Reshaping a minibinder against a plant v-SNARE domain

The starting design is a 66-residue minibinder whose two helices lie against the helices of its target, a vesicle transport v-SNARE N-terminal domain-containing protein from Liliopsida. All structures and outcomes here come from comparing computed predictions, not from measurement.

Target: MSEVFEGYAGRYCEISAALSRKCAAASALDGEKKQQKLSEIQADVQESESLIRRMDLEARSMQPSVKAGLLAKLREYKSDLNNVKGEIKRLSAPNAQQATREELLESGMSDTLSHHLIREED

Starting design: NIRIIIPELRFQLRFARRMLEFVEDMARDSRRGGDLRRQFRRAIDELRDQIREIERLIDAAEDRLN

Computed backbone of the complex, before any changes:
Amino acid sequence: MSEVFEGYAGRYCEISAALSRKCAAASALDGEKKQQKLSEIQADVQESESLIRRMDLEARSMQPSVKAGLLAKLREYKSDLNNVKGEIKRLSAPNAQQATREELLESGMSDTLSHHLIREED
Amino acid sequence: NIRIIIPELRFQLRFARRMLEFVEDMARDSRRGGDLRRQFRRAIDELRDQIREIERLIDAAEDRLN
């Protein structure tokens, strides 16, 4: 693997770990805090998509035995980012935030799950 | 509602597991040592921690449903 590819992969790994944590935190937020977190996630997705394109270009110049495997994995990661975009739309729906908050409060688990997810973000 | 939270936790779990697989592949295949390898290892450790916590939350939520 080239040093350029590994540099892009390193940056993608950093963003991906942060993205995973931010998605978890967003599901426990509401109102303006939730919208701000979703905006951060969208920005991270866009940067991740750019890194995947850069890695794709680098992989195309590699030996065929390595190239095919890397391109297949990059396709999977792009699909995962598209799933995150769908999750952003779902979390942005007006009714989902209110219903989730009310149901968590009724269940008695909301404080534990919400505090844990928020603490992981902070 | 617990029934709404479990699908969200399962999405988070799947995403974290795929990210871990990627980072582990990069760490295994990397020809560079030093800072890049340490960066991959830190990401692996963090993702493993996230996965363990998400699994615990799913188990707790499923126990509440039963």
């Amino acid at each position: 693997m080239s040093e350029v590819f590994e540099g892009y992969a390193g940056r993608y790994c950093e963003i991906s770990a942060a993205l995973s944590r931010k998605c978890a935190a967003a599901s426990a937020l509401d109102g303006e805090k939730k919208q701000q977190k979703l905006s951060e996630i969208q920005a991270d997705v866009q940067e991740s998509e750019s890194l995947i394109r850069r890695m794709d270009l680098e992989a195309r110049s590699m030996q065929p035995s390595v190239k095919a495997g890397l391109l297949a994995k990059l396709r999977e990661y792009k699909s995962d980012l598209n799933n995150v975009k769908g999750e952003i739309k779902r979390l942005s729906a007006p009714n989902a935030q209110q219903a989730t908050r009310e149901e968590l409060l009724e269940s008695g688990m909301s404080d534990t799950l919400s505090h844990h997810l928020i603490r992981e973000e902070d | 509602n617990i029934r709404i939270i479990i699908p969200e936790l399962r999405f988070q779990l799947r995403f974290a597991r795929r990210m871990l697989e990627f980072v582990e592949d990069m760490a295994r295949d990397s020809r560079r040592g030093g800072d890049l390898r340490r960066q991959f290892r830190r990401a692996i450790d963090e993702l493993r921690d996230q996965i363990r916590e998400i699994e615990r939350l799913i188990d707790a939520a499923e126990d509440r449903l039963n």

The binder's first helix sets F11 against target V84, F15 against target L19, and F22 against target Y12 and Y77. Its second helix runs past target C13, A17 and R21. Below, replaced residues are always the binder's, and the partners they touch are the target's.

Q: In the first helix, Q12 touches A24 and hydrogen-bonds to S27, while F22 meets A9, Y12, C13 and Y77. What does Q12->A/F22->Y do?

A: It brings a large predicted gain and becomes the best design so far. A12 fits against C23 and A24, while Y22 keeps Y77 and hydrogen-bonds to D80 and the E76 backbone. Both the small side chain and the added hydroxyl may help.

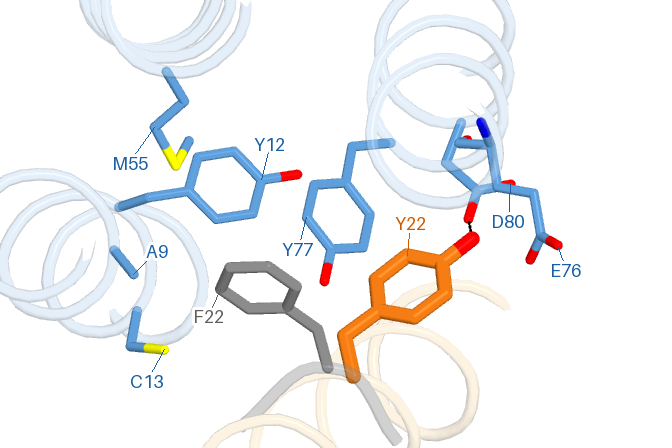
F22->Y, old side chain gray and new orange, with target residues including E76, Y77 and D80 in blue. In every panel, a dashed line is a polar contact in that particular model; the text goes by what most predictions agree on, which may be fewer bonds.

Q: F11 rests on N83, V84 and E87, and A12 on C23 and A24. How does F11->R/A12->T fare?

A: The predicted loss is large. The binder shifts, and although T12 keeps both neighbors, R11 pairs with E87 near the positive R90. Repulsion and lost aromatic packing are plausible causes.

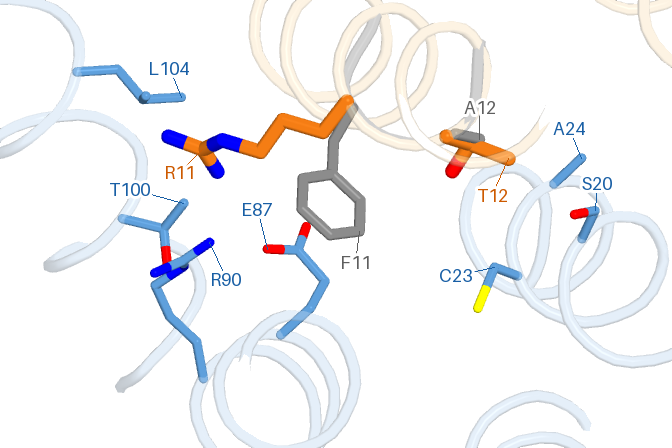
F11->R/A12->T beside target C23, A24, E87 and R90.

Q: E53 and R64, in the second helix, have no stable partners. What about E53->D/R64->A?

A: The prediction is essentially unchanged, and neither is kept. The new residues also lack steady contacts, which probably explains it.

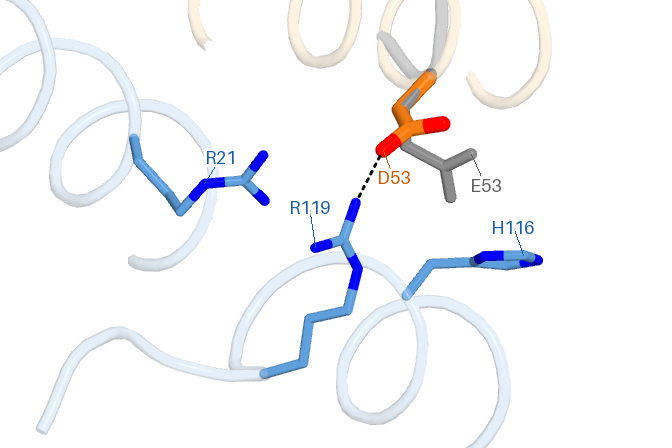
E53->D with target R21, H116 and R119.

Q: F11 lies on V84, Q39 on G10 and E14, and F40 on C13, while E46 pairs with R21. What follows from F11->Y/Q39->M/F40->D/E46->G?

A: A large predicted loss follows. The binder cannot be placed reliably, so contacts offer no explanation.

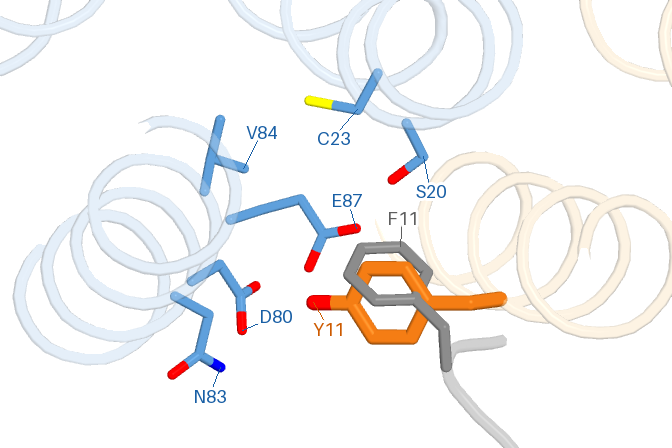
F11->Y with target N83, V84 and E87.

Q: Y22 bonds to E76 and D80, and E53 has no regular partner. What does Y22->F/E53->D do?

A: It gives a predicted loss. F22 turns toward Y12, C13 and M55, and D53 grazes R21. Since E53->D appears harmless alongside R64->A, the missing hydroxyl is the likely cause.

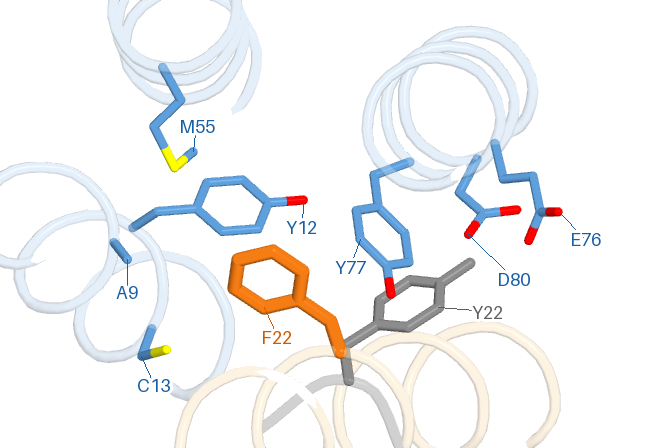
Y22->F among target Y12, C13, M55, Y77 and D80.

Q: E8 pairs with K34, A16 grazes S20, L47 touches A17, and Q50 bonds to A17, S20 and R21. How does E8->R/A16->V/L47->K/Q50->V compare?

A: It suffers a large predicted loss. R8 pairs with E87 but nears R90, V16 presses on S20, K47 reaches C13 and S16, and V50 only touches R21. Awkward charges or lost hydrogen bonds could be responsible.

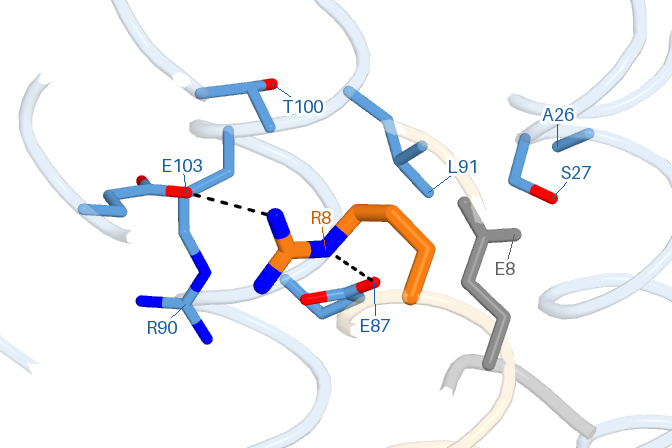
E8->R near target S27, E87, R90 and L91.

Q: L9 touches S27, L36 touches E6, and A16 and Q50 adjoin S20. What comes of L9->K/A16->S/L36->K/Q50->A?

A: Little changes in the prediction, and the set is not kept. K36 skims E6 and A50 loses the glutamine's hydrogen bonds, but new bonds from K9 to the S27 backbone and from S16 to S20 may compensate.

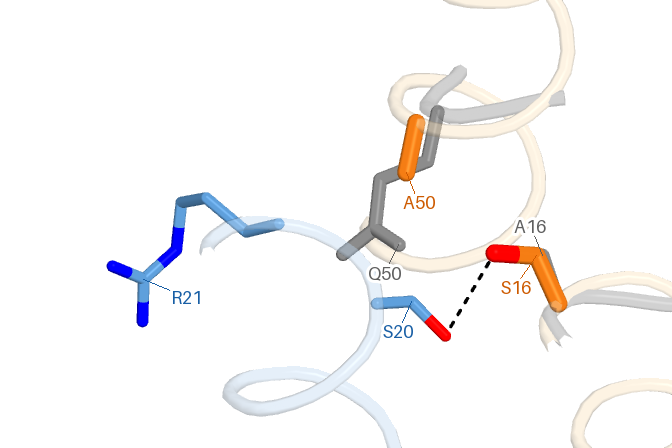
Q50->A/A16->S beside target S20 and R21.

Q: L9 meets S27, F11 covers V84, Y22 bonds to D80, and Q39 to E14. What about L9->H/F11->Y/Y22->L/Q39->R?

A: The result is a large predicted loss. R39 pairs with E14, but H9 only brushes S27, Y11 retains just E87, and L22 just Y77. Thinner contact along the first helix probably outweighs the salt bridge.

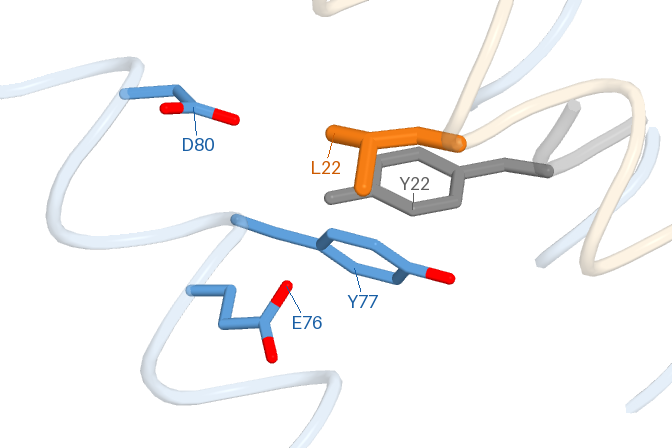
Y22->L with target E76, Y77 and D80.

Q: E8 touches S27 and L91 and pairs with K34, while L36 rests on E6. How does E8->S/L36->N fare?

A: This is a predicted loss. S8 hydrogen-bonds to E87 and R90, and N36 to E3, perhaps too little to repay the lost salt bridge and packing.

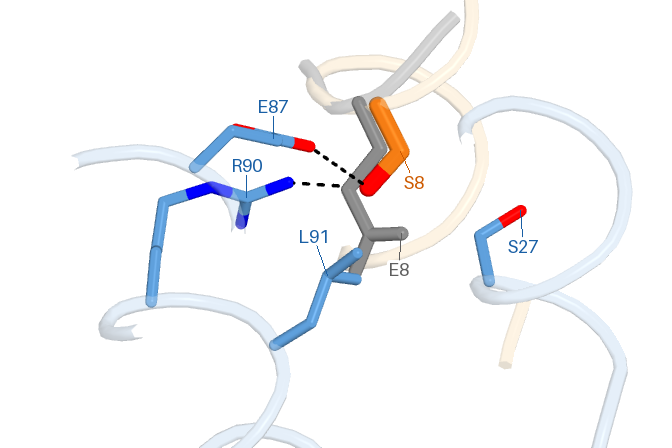
E8->S with target S27, E87, R90 and L91.

Q: F11 covers V84, A12 meets C23 and A24, Y22 bonds to E76 and D80, and loop residue R32 pairs with E6. What about F11->Y/A12->L/Y22->N/R32->H?

A: A large predicted loss results. L12 keeps its neighbors and N22 still bonds to D80, but Y11 retains only E87 and H32 disengages. Reduced aromatic packing may contribute.

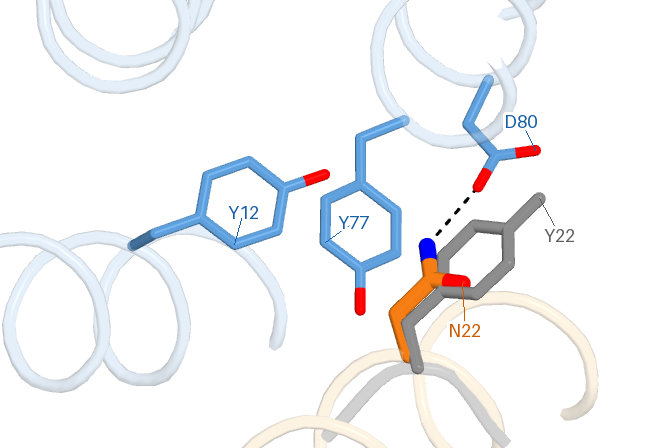
Y22->N with target Y12, Y77 and D80.

Q: E8 pairs with K34 and D25 with K73, L36 touches E6, and Q50 bonds to A17, S20 and R21. What does E8->S/D25->E/L36->N/Q50->N do?

A: It yields a predicted gain, and all four enter the best design so far. S8 bonds to E87, E25 keeps K73, N36 touches E6, and N50 bonds to S20 and the A17 backbone. Because E8->S/L36->N alone loses, the benefit seems to require E25, N50 or both, though the contacts do not show why.

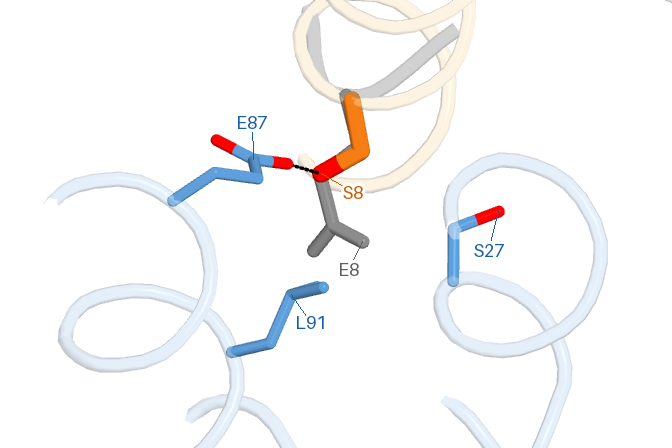
E8->S beside target S27, E87 and L91.

Q: Y22 bonds to E76 and D80, E25 pairs with K73, A43 touches C13, and L57 meets L113 and L117. How does Y22->N/E25->N/A43->Y/L57->I compare?

A: It shows a predicted loss. Y43 adds E14, but N22 gives up E76, N25 scarcely reaches K73, and I57 loses both leucines. N22 still bonds to D80, suggesting that this bond alone is not enough.

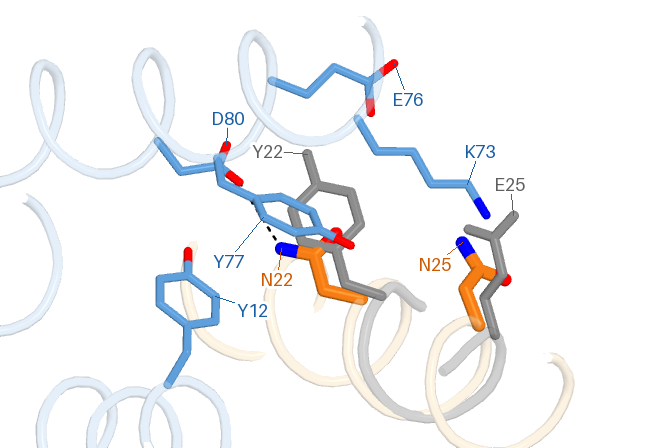
Y22->N/E25->N with target K73, E76, Y77 and D80.

Q: A16 grazes S20, M19 lies on Y12, S16 and D80, E25 pairs with K73, and F40 covers A9, G10 and C13. What follows from A16->V/M19->R/E25->D/F40->Y?

A: The predicted loss is large. V16 meets S20 and R19 pairs with D80, but D25 and Y40 shed contacts, and the binder shifts, pulling its F11 off V84. Extra bulk mid-helix may displace it.

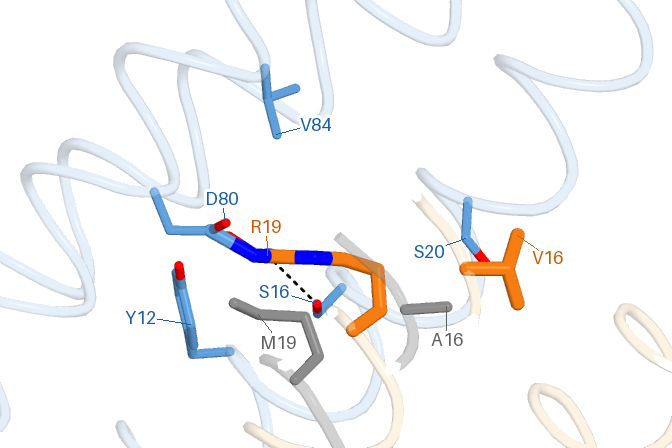
M19->R/A16->V near target Y12, S16, S20 and D80.

Q: Q39 bonds to G10 and E14, E46 pairs with R21, L47 touches A17, and R56 brushes H116. What does Q39->W/E46->T/L47->F/R56->A do?

A: It causes a large predicted loss. W39 and F47 both reach C13, T46 loses the salt bridge, and A56 has no steady partner. Crowding and lost charge pairing are possible reasons.

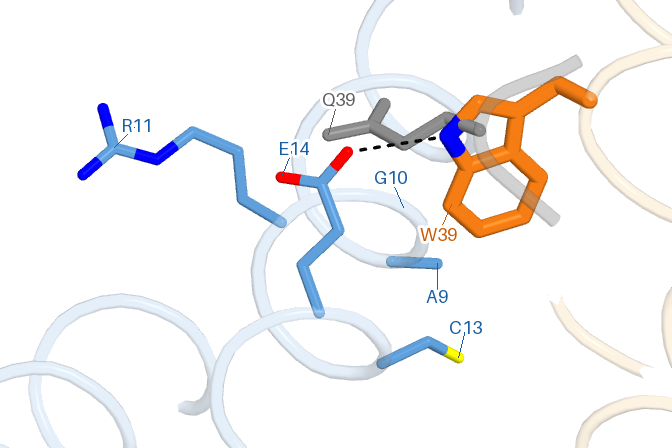
Q39->W with target G10, C13 and E14.

Q: F11 spans N83, V84 and E87, and E25 pairs with K73. How does F11->V/E25->D fare?

A: A loss is predicted. V11 reaches only E87, and D25 hardly meets K73. Shorter reach is the likely problem, at one position or both.

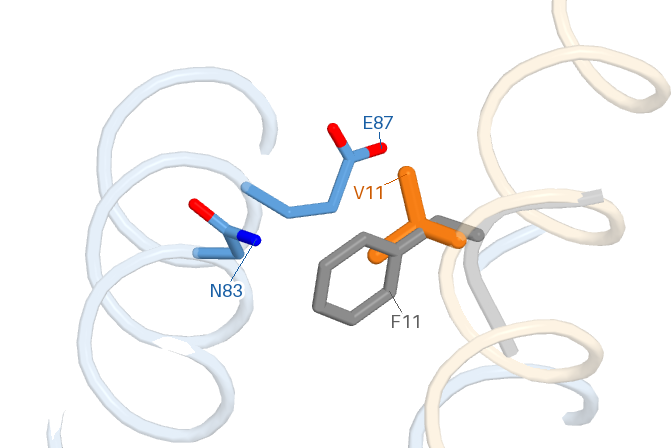
F11->V beside target N83 and E87.

Q: A12 sits against C23 and A24, and loop residue R31 against E3 and E6. What about A12->R/R31->L?

A: The pair brings a large predicted loss. The binder shifts, R12 merely grazes N83, L31 disengages, and binder Y22 loses its bond to D80. Arginine is probably too long for alanine's niche.

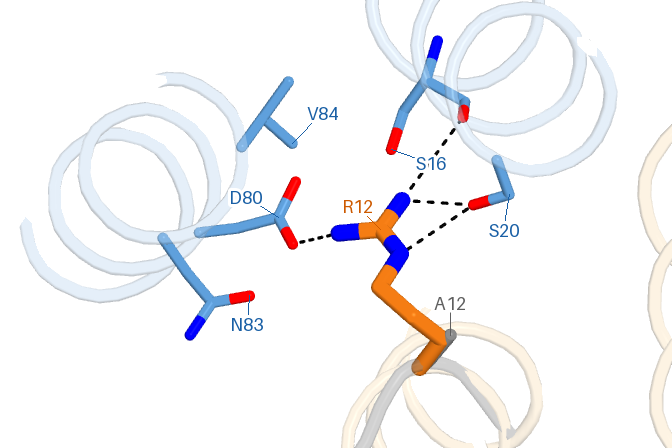
A12->R with target S20, D80, N83 and V84.

Q: E25 pairs with K73, while D29 brushes M1 and E6. What comes of E25->G/D29->N?

A: The prediction holds about level, and neither is kept. N29 sits much as before and G25 loses K73, so that salt bridge looks dispensable. This points to F11->V as the costly half of F11->V/E25->D.

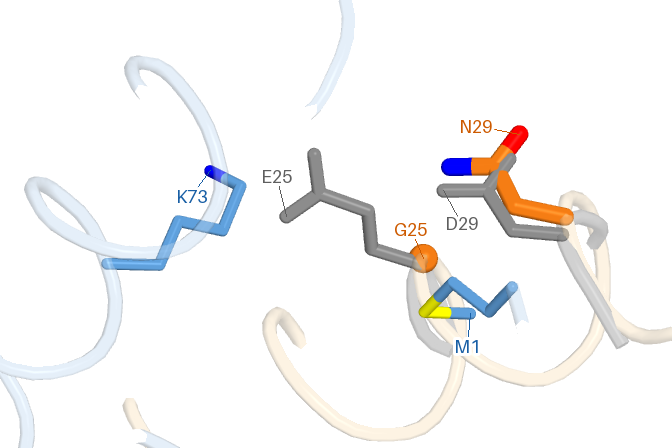
D29->N/E25->G with target M1 and K73.

Q: L9 touches A24, E25 pairs with K73, R31 meets E3 and E6, and A43 faces C13. How does L9->I/E25->R/R31->Q/A43->L compare?

A: It takes a large predicted loss. I9, R25 and Q31 make only glancing contacts, while L43 reaches C13 and E14. Bulk at 43 or a looser loop may matter, but neither is isolated.

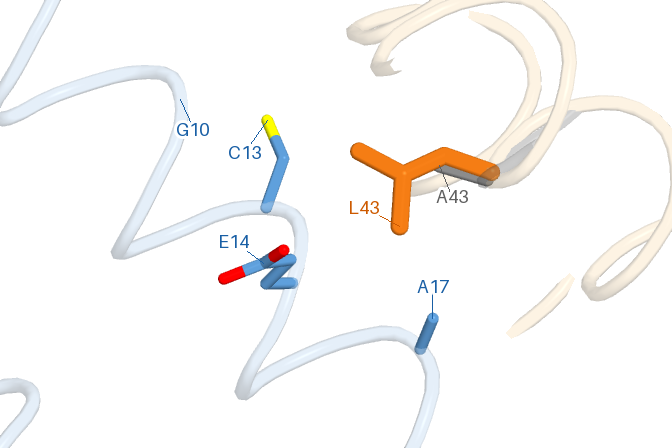
A43->L among target G10, C13, E14 and A17.

Q: A12 meets C23 and A24, F15 nestles among S16, L19, S20, D80 and V84, A16 grazes S20, and S30 brushes M1 and E6. What does A12->S/F15->K/A16->N/S30->F do?

A: It produces a large predicted loss. No reliable placement emerges, so there are no contacts to read, though a charge in F15's partly hydrophobic site is a reasonable suspect.

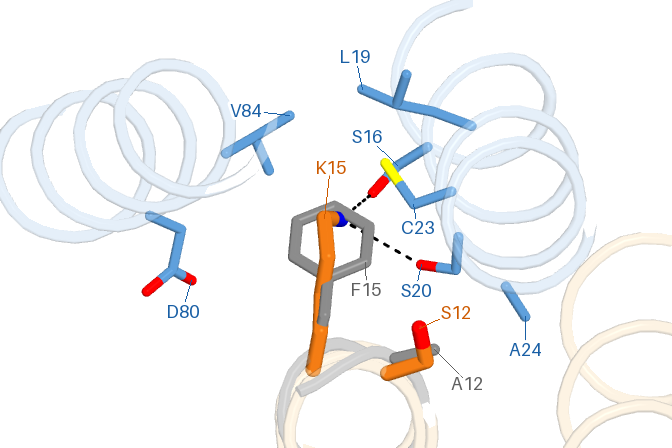
F15->K/A12->S with target L19, S20, C23, A24 and V84.

The best design overall carries E8->S/Q12->A/F22->Y/D25->E/L36->N/Q50->N, a large predicted gain over the start with a confidently modelled interface.

Final design: NIRIIIPSLRFALRFARRMLEYVEEMARDSRRGGDNRRQFRRAIDELRDNIREIERLIDAAEDRLN

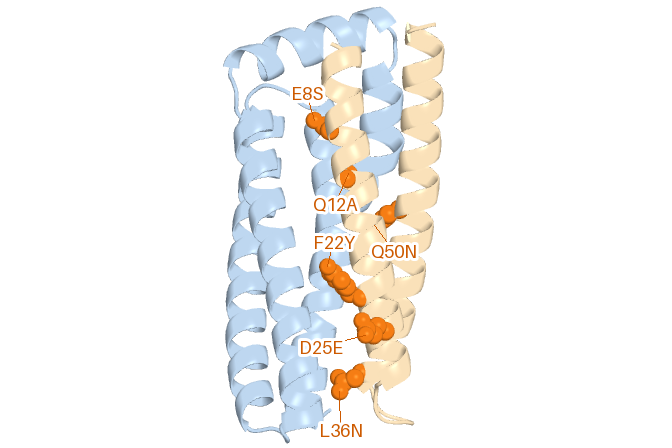
The final complex, target pale blue and binder pale orange, with side chains that differ from the start as orange spheres.

The predictions favor an aromatic ridge on the binder's first helix: F11 on target V84, F15 by target L19, and Y22 on target Y77 with its hydroxyl toward E76 and D80. Alanine at binder position 12 suits target C23 and A24. On the second helix, the favored design has F40 and a small A43 over target C13, with polar Q39, E46 and N50 meeting target E14, R21 and S20 respectively. Binder positions 25, 29, 53 and 64 appear to tolerate some change.

Since replacements come in groups, single-position lessons remain inferences. Still, the predictions disfavor replacing any of the three ridge aromatics (at 11 and 22, even with a close relative), adding bulk at binder positions 12 and 43, and putting charges at 15, 19, 40 or 47.